Substitutions in a minibinder against a PF04343 family protein

The target was a bacterial protein of the PF04343 family, possibly a single domain of it. The binder was a 66-residue helical miniprotein.

Target sequence: MTTFHAVNIRDDLKEGPAQGYRVLVDRMWPRGVKKDDAALDERRTDLAPSADLRTWWNHDPERFDEFAGRYEAELDESGTAKKFLAECAERDEVILLFGAGDREVNHAVVLERILNDLAG

Starting binder: DEEEELAEERRFFLEVVASYRRFVLGLPPDAPPEPIDVERFSRWFEEIFGDGDLELYVRFLREWNQ

Modelled complex:
């Protein structure tokens, strides 16, 4: 059974790489992070929220619940989360790396919940 | 492939501009294209998406404004 963990990429660089299949889930490459230092197994920009959703949300904590619902709807419509889960079937641990400064209010935390719920 | 990656970034840039026009400028979808203030866009872009690709997207905006 695959388990997903959202980990801030800057914390990961500082504390040493979290063990698992390492996937960057940001649309944009995080500033100041060298590719060789990130130790990524994969980068999945197709898992990130749409430009419209990110713009509407504007990282507003009061809108986070609505953002999460709309982001889940985007992933459902595209089928991308289910496809990614199937691709991870042989992995025990998957590390979802993200660059957002707020470690608790960001899309990767929502994606973590969605994928762990789908995994079951 | 670098050419395919750049093409994908250009496609996303168009989504970003459409979002900026809609949510920041309050423009309807059929509003005529007008040059966008690069400095204001840059501050907004950094707030929404971070600054990792800022230089690339500012370059795309300058091209779009022409």
């Amino acid at each position: 059974m695959t388990t997903f963990h959202a980990v801030n990429i800057r914390d990961d660089l500082k504390e040493g790489p979290a063990q698992g299949y390492r996937v960057l889930v940001d649309r944009m490459w995080p500033r100041g992070v060298k590719k060789d230092d990130a130790a990524l197994d994969e980068r999945r920009t197709d898992l990130a929220p749409s430009a419209d959703l990110r713009t509407w949300w504007n990282h507003d904590p009061e809108r986070f619940d609505e953002f999460a619902g709309r982001y889940e709807a985007e992933l459902d419509e595209s089928g991308t989360a289910k496809k990614f889960l199937a691709e991870c079937a042989e992995r025990d641990e998957v590390i979802l790396l993200f660059g957002a400064g707020d470690r608790e209010v960001n899309h990767a935390v929502v994606l973590e919940r969605i994928l762990n719920d789908l995994a079951g | 492939d670098e050419e395919e990656e750049l093409a994908e970034e250009r496609r996303f840039f168009l989504e970003v501009v459409a979002s900026y026009r809609r949510f920041v400028l309050g423009l309807p979808p059929d509003a005529p294209p007008e040059p966008i203030d690069v400095e204001r866009f840059s501050r907004w872009f950094e707030e929404i998406f971070g600054d990792g690709d800022l230089e690339l997207y500012v370059r795309f905006l300058r091209e779009w404004n022409q």

The site on the target included a loop bearing Arg27, Met28, Trp29 and Arg31, and a mostly helical stretch from Ala51 to Asn58. All structures and outcomes came from computational prediction, and none was measured. Each round altered the running best, initially the starting binder, and was compared with it.

Round 1. E15R was computed to be unfavorable. Glu15, in the binder's first helix, had only grazed target Ala51, and the variant could not be placed reliably. So slight a contact explained little, though an added positive charge may have suited this arginine-rich site poorly.

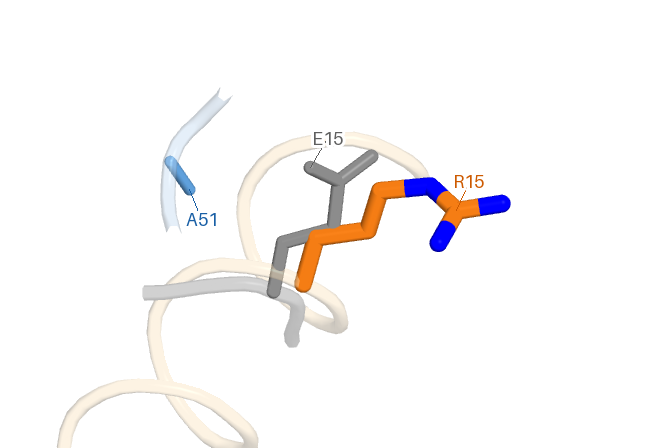
E15R beside target Ala51, with the old side chain gray, the new one orange and target residues blue. These views use one predicted model apiece and draw its polar contacts as dashes; the text goes by what most predictions agree on, which may be fewer bonds.

Round 2. For I48N, the computed effect was strongly unfavorable. Ile48, in the second helix, had packed against target Arg54 and Asn58, its backbone hydrogen-bonding to Arg54. No dependable pose emerged with asparagine, suggesting that the position needed a nonpolar side chain.

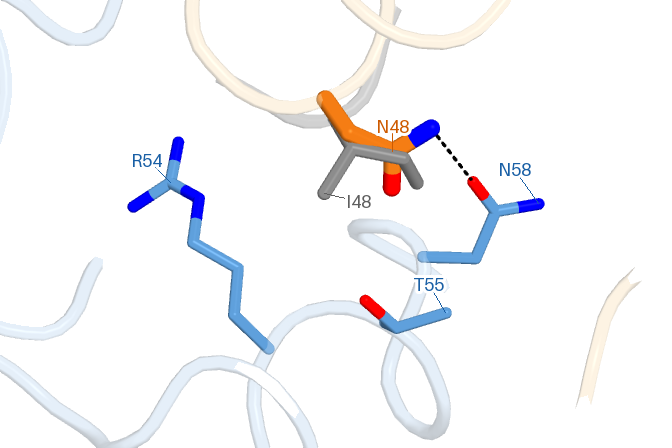
I48N with target Arg54, Thr55 and Asn58.

Round 3. E9F+F49Y came out as unfavorable in the calculation. The binder's first-helix Glu9 had formed a salt bridge with target Arg27, while its loop residue Phe49 had rested on target Met28, Ala51 and Arg54. The new pose was uncertain, and either the lost charge or the added hydroxyl could have been responsible.

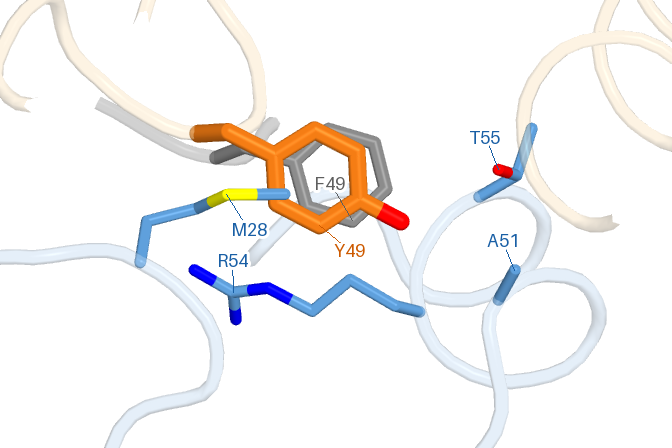
F49Y with target Met28, Ala51, Arg54 and Thr55.

Round 4. Alone, E9K was computed to be unfavorable. Lysine put a positive charge where glutamate had paired with target Arg27, and the binder had no reliable placement. Both replacements at position 9 removed the acid, which plausibly mattered.

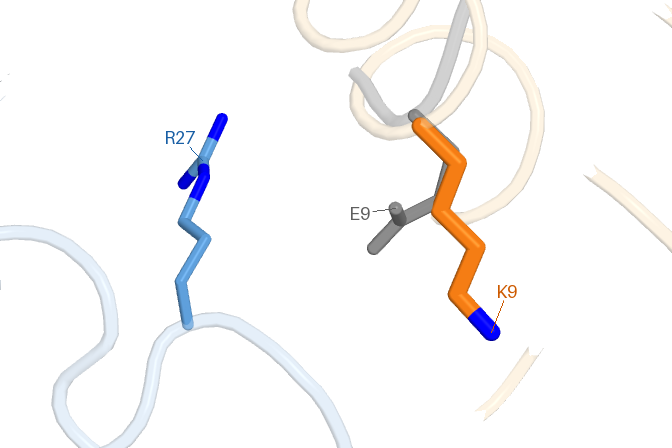
E9K beside target Arg27.

Round 5. S19D+F23I, both in the first helix, was computed to be roughly neutral. Ser19 had hydrogen-bonded to target Asp52, whereas Asp19 paired with target Arg27 in a shifted pose. Ile23 kept the phenylalanine's contacts with target Asp52 and Thr55, exchanging Trp56 for Ala51. Binder Glu9 switched from target Arg27 to Arg43, so gains may have offset losses. The starting binder remained the running best.

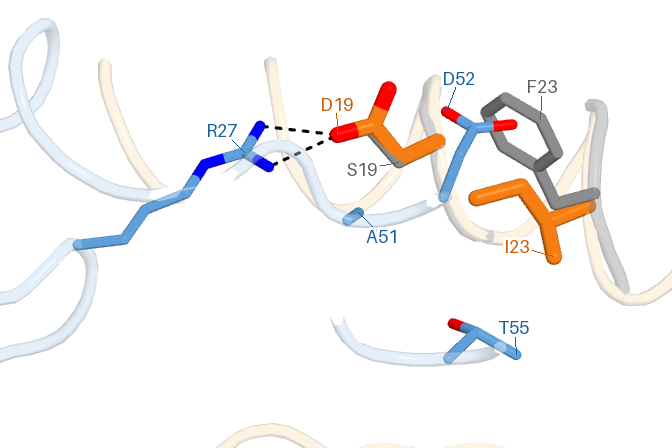
S19D+F23I with target Arg27, Ala51, Asp52 and Thr55, the old binder overlaid on the new pose.

Round 6. The calculation found E47R strongly favorable. Glu47, in the second helix, had scarcely reached target Asn58; arginine both packed against it and hydrogen-bonded to it, a likely source of the gain. Binder Glu8 also took over the salt bridge to target Arg27 from Glu9. This variant became the running best.

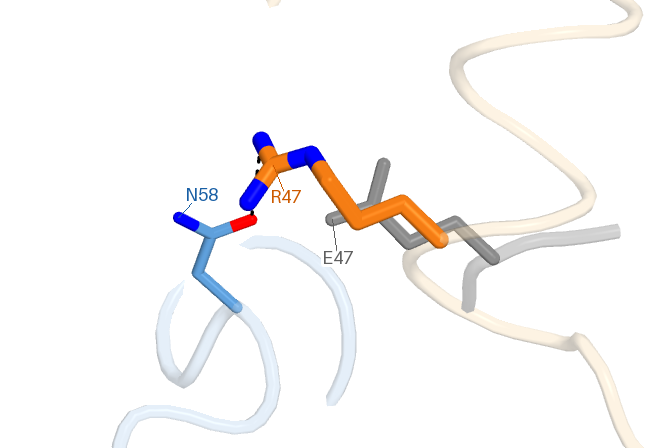
E47R beside target Asn58.

Round 7. W44S+R47T+F49I was computed to be highly unfavorable. Second-helix Ser44 lost the tryptophan's packing on target Thr55. Thr47 still hydrogen-bonded to target Asn58 but no longer packed against it, and Ile49 kept packing only on target Met28. Three smaller side chains probably covered the site too thinly, though their effects could not be separated.

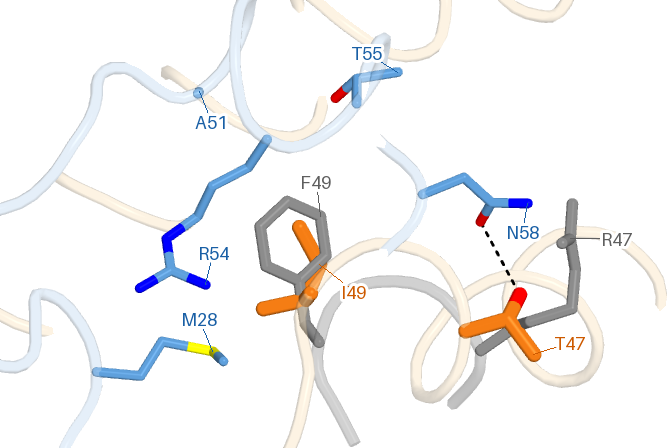
F49I and R47T with target Met28, Ala51, Arg54, Thr55 and Asn58.

Round 8. With Y57A, the computed change was sharply unfavorable. Tyr57, in the third helix, had lain against target Met28, while alanine made no lasting contact. Binder Glu9 also lost its packing on that methionine. Tyrosine appeared to support this region, although the truncation did not show which part of it mattered.

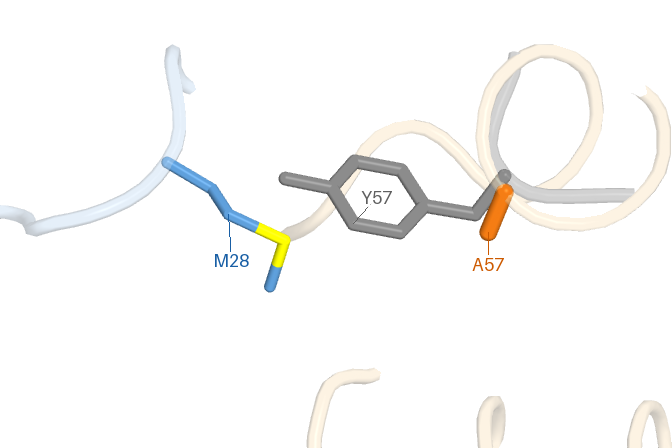
Y57A beside target Met28.

Round 9. V16L+I48V+L54G made little computed difference. First-helix Leu16, like the valine, only brushed the target, and third-helix Gly54 gave up a marginal contact with target Arg31. Val48 lost packing on target Arg54 but kept the backbone hydrogen bond to it and the packing on Asn58. A smaller nonpolar residue thus seemed tolerable at position 48, at least in this combination. The running best was unchanged.

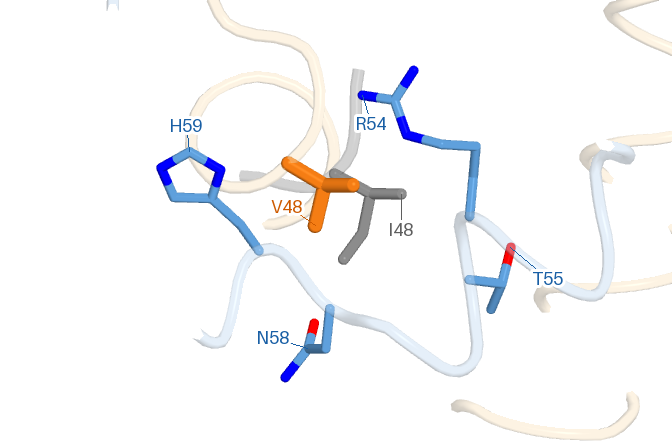
I48V with target Arg54, Thr55, Asn58 and His59.

Round 10. W44F+D53P was computed to be favorable. Phe44 preserved the tryptophan's packing on target Thr55. In the binder's loop, Asp53 had been barely in reach of target Trp29, whereas Pro53 packed against target Met28, and neighboring Gly52 gained a backbone hydrogen bond to target Arg31. Proline may have steadied the loop, but neither substitution was tested alone. Both entered the running best.

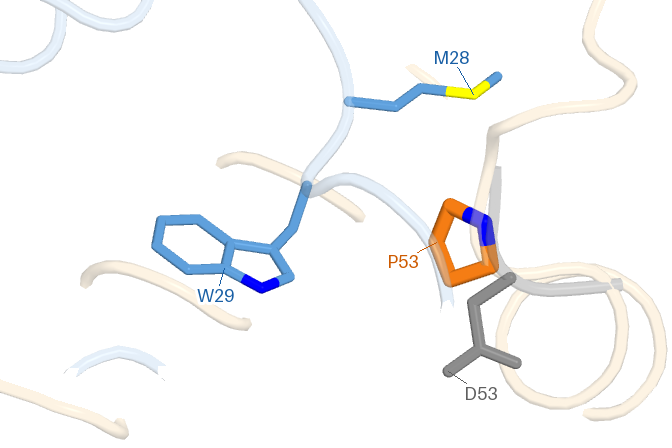
D53P with target Met28 and Trp29.

Round 11. The computed result of F23W was unfavorable. Phe23 had packed on target Asp52, Thr55 and Trp56. Tryptophan hydrogen-bonded to Asp52 but packed only on Thr55, so the larger ring may have fitted this surface less well.

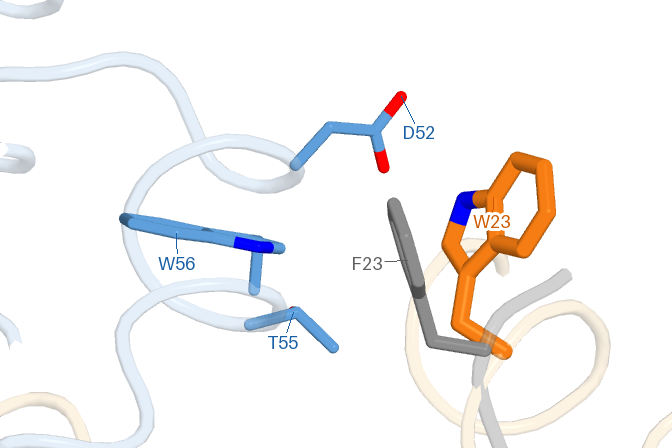
F23W with target Asp52, Thr55 and Trp56.

Round 12. Together, R11S+P53N+Y57F were computed to be unfavorable. First-helix position 11 stayed at the fringe of target Arg27. Asn53 and Phe57 both still packed on target Met28, and Asn53 added a hydrogen bond to the target's Trp29 backbone. Elsewhere, binder Glu46 lost its salt bridge to target Arg31. These mixed changes pointed to no single cause.

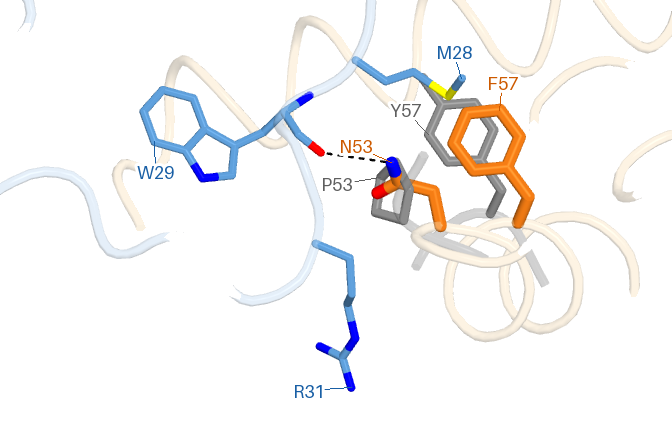
P53N and Y57F with target Met28, Trp29 and Arg31.

Round 13. Y57F by itself was computed to be strongly unfavorable. The ring still packed on target Met28, so the contacts did not explain the drop. Since alanine and phenylalanine both lacked the tyrosine hydroxyl, that group may have mattered, perhaps within the binder's own fold.

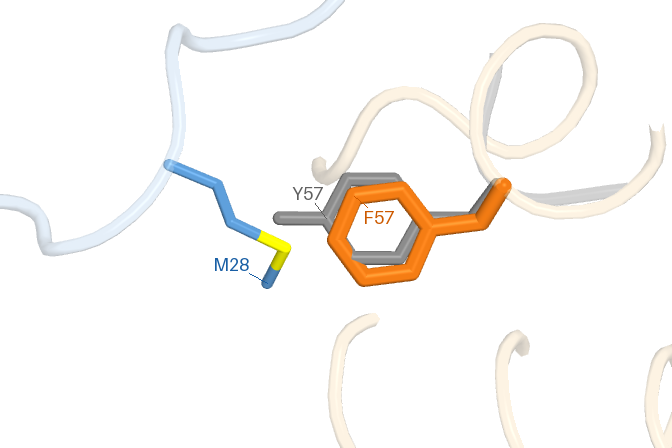
Y57F beside target Met28.

Round 14. For F44N+D51E+P53Y, the prediction was markedly unfavorable. Asn44 no longer held target Thr55, though Tyr53 kept contact with target Met28. The binder's loop residue Asp51 had made a backbone hydrogen bond with target Arg31 and packed on target Gly99 and Ala100; Glu51 traded these for packing and a salt bridge with Arg31. The new charge pair apparently could not offset the combined losses.

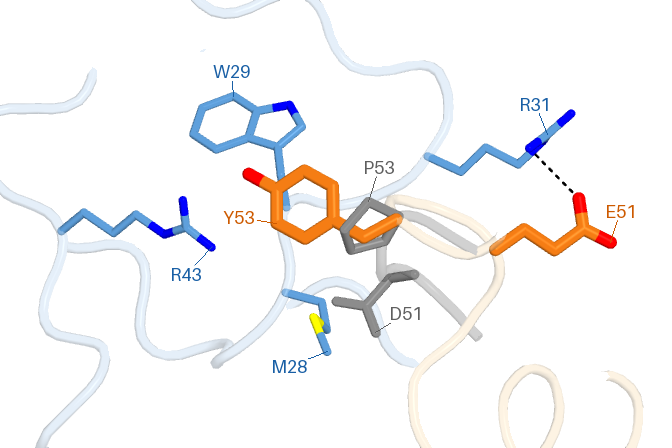
D51E and P53Y with target Met28, Trp29, Arg31 and Arg43, the old binder overlaid on the new pose.

Round 15. G52D was computed to be very unfavorable. Binder Gly52 had hydrogen-bonded through its backbone to target Arg31, which the aspartate hardly contacted despite its opposite charge. Binder Glu5 and Glu9 lost contacts too. The loop may have required a backbone shape most accessible to glycine.

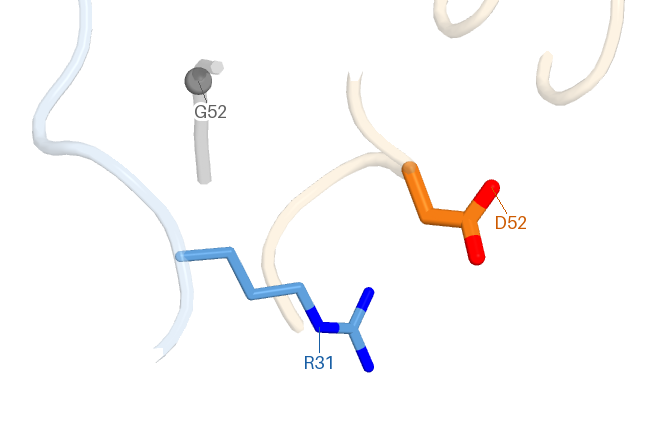
G52D beside target Arg31, the old binder overlaid on the new pose.

Round 16. R22K+R47Q+G50P emerged as favorable in the calculation. First-helix Lys22 preserved the salt bridge to target Asp52, and Gln47 still packed on and hydrogen-bonded to target Asn58, so position 47 seemed not to need a charge. In the loop, Pro50 retained the glycine's backbone hydrogen bond to target Arg31 and added packing on target His59, which the binder's Ile48 backbone also engaged. These contacts may have helped, but no substitution was isolated. All three were carried forward.

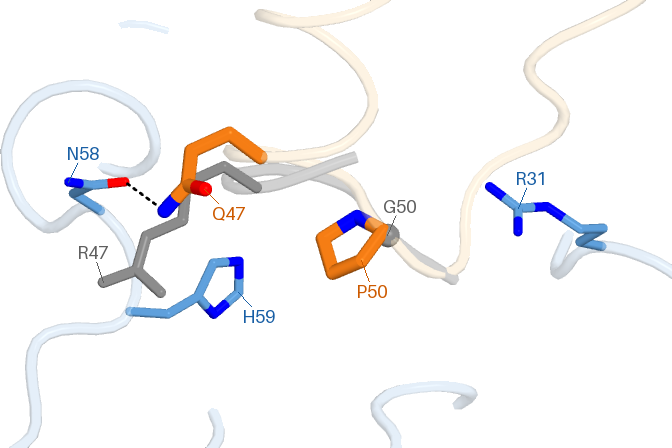
R47Q and G50P with target Arg31, Asn58 and His59.

The round 16 design was the overall best. It differed from the start by R22K+W44F+E47Q+G50P+D53P and was computed to be far more favorable, with a confidently predicted interface.

Final binder: DEEEELAEERRFFLEVVASYRKFVLGLPPDAPPEPIDVERFSRFFEQIFPDGPLELYVRFLREWNQ

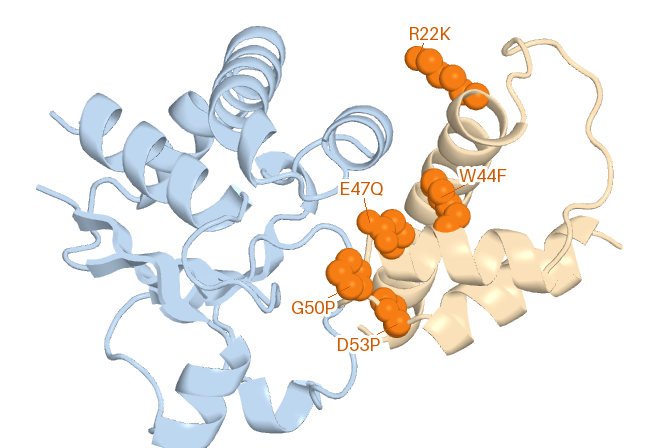
The final complex, with the target pale blue, the binder pale orange and side chains that differ from the start as orange spheres.

Overall, the predictions favored nonpolar cover for target Met28, supplied by binder Phe12, Phe45, Phe49, Pro53 and Tyr57, with tyrosine specifically preferred at 57. Along the target's helix around Thr55, they favored phenylalanine over tryptophan at binder position 23, an aromatic ring at 44 and an aliphatic side chain at 48. Target Asn58 was best served by arginine or glutamine at binder position 47, able both to pack and to hydrogen-bond.

The favored design also set binder Glu5, Glu8 and Glu9 against target Lys35, Arg27 and Arg43, and binder Ser19 and Lys22 against target Asp52. Its Pro50, Asp51 and Gly52 held target Arg31 through their backbones. The predictions argued against positive charge at binder positions 9 and 15, asparagine at 48, aspartate in place of Gly52 and, less certainly, small polar residues at 44.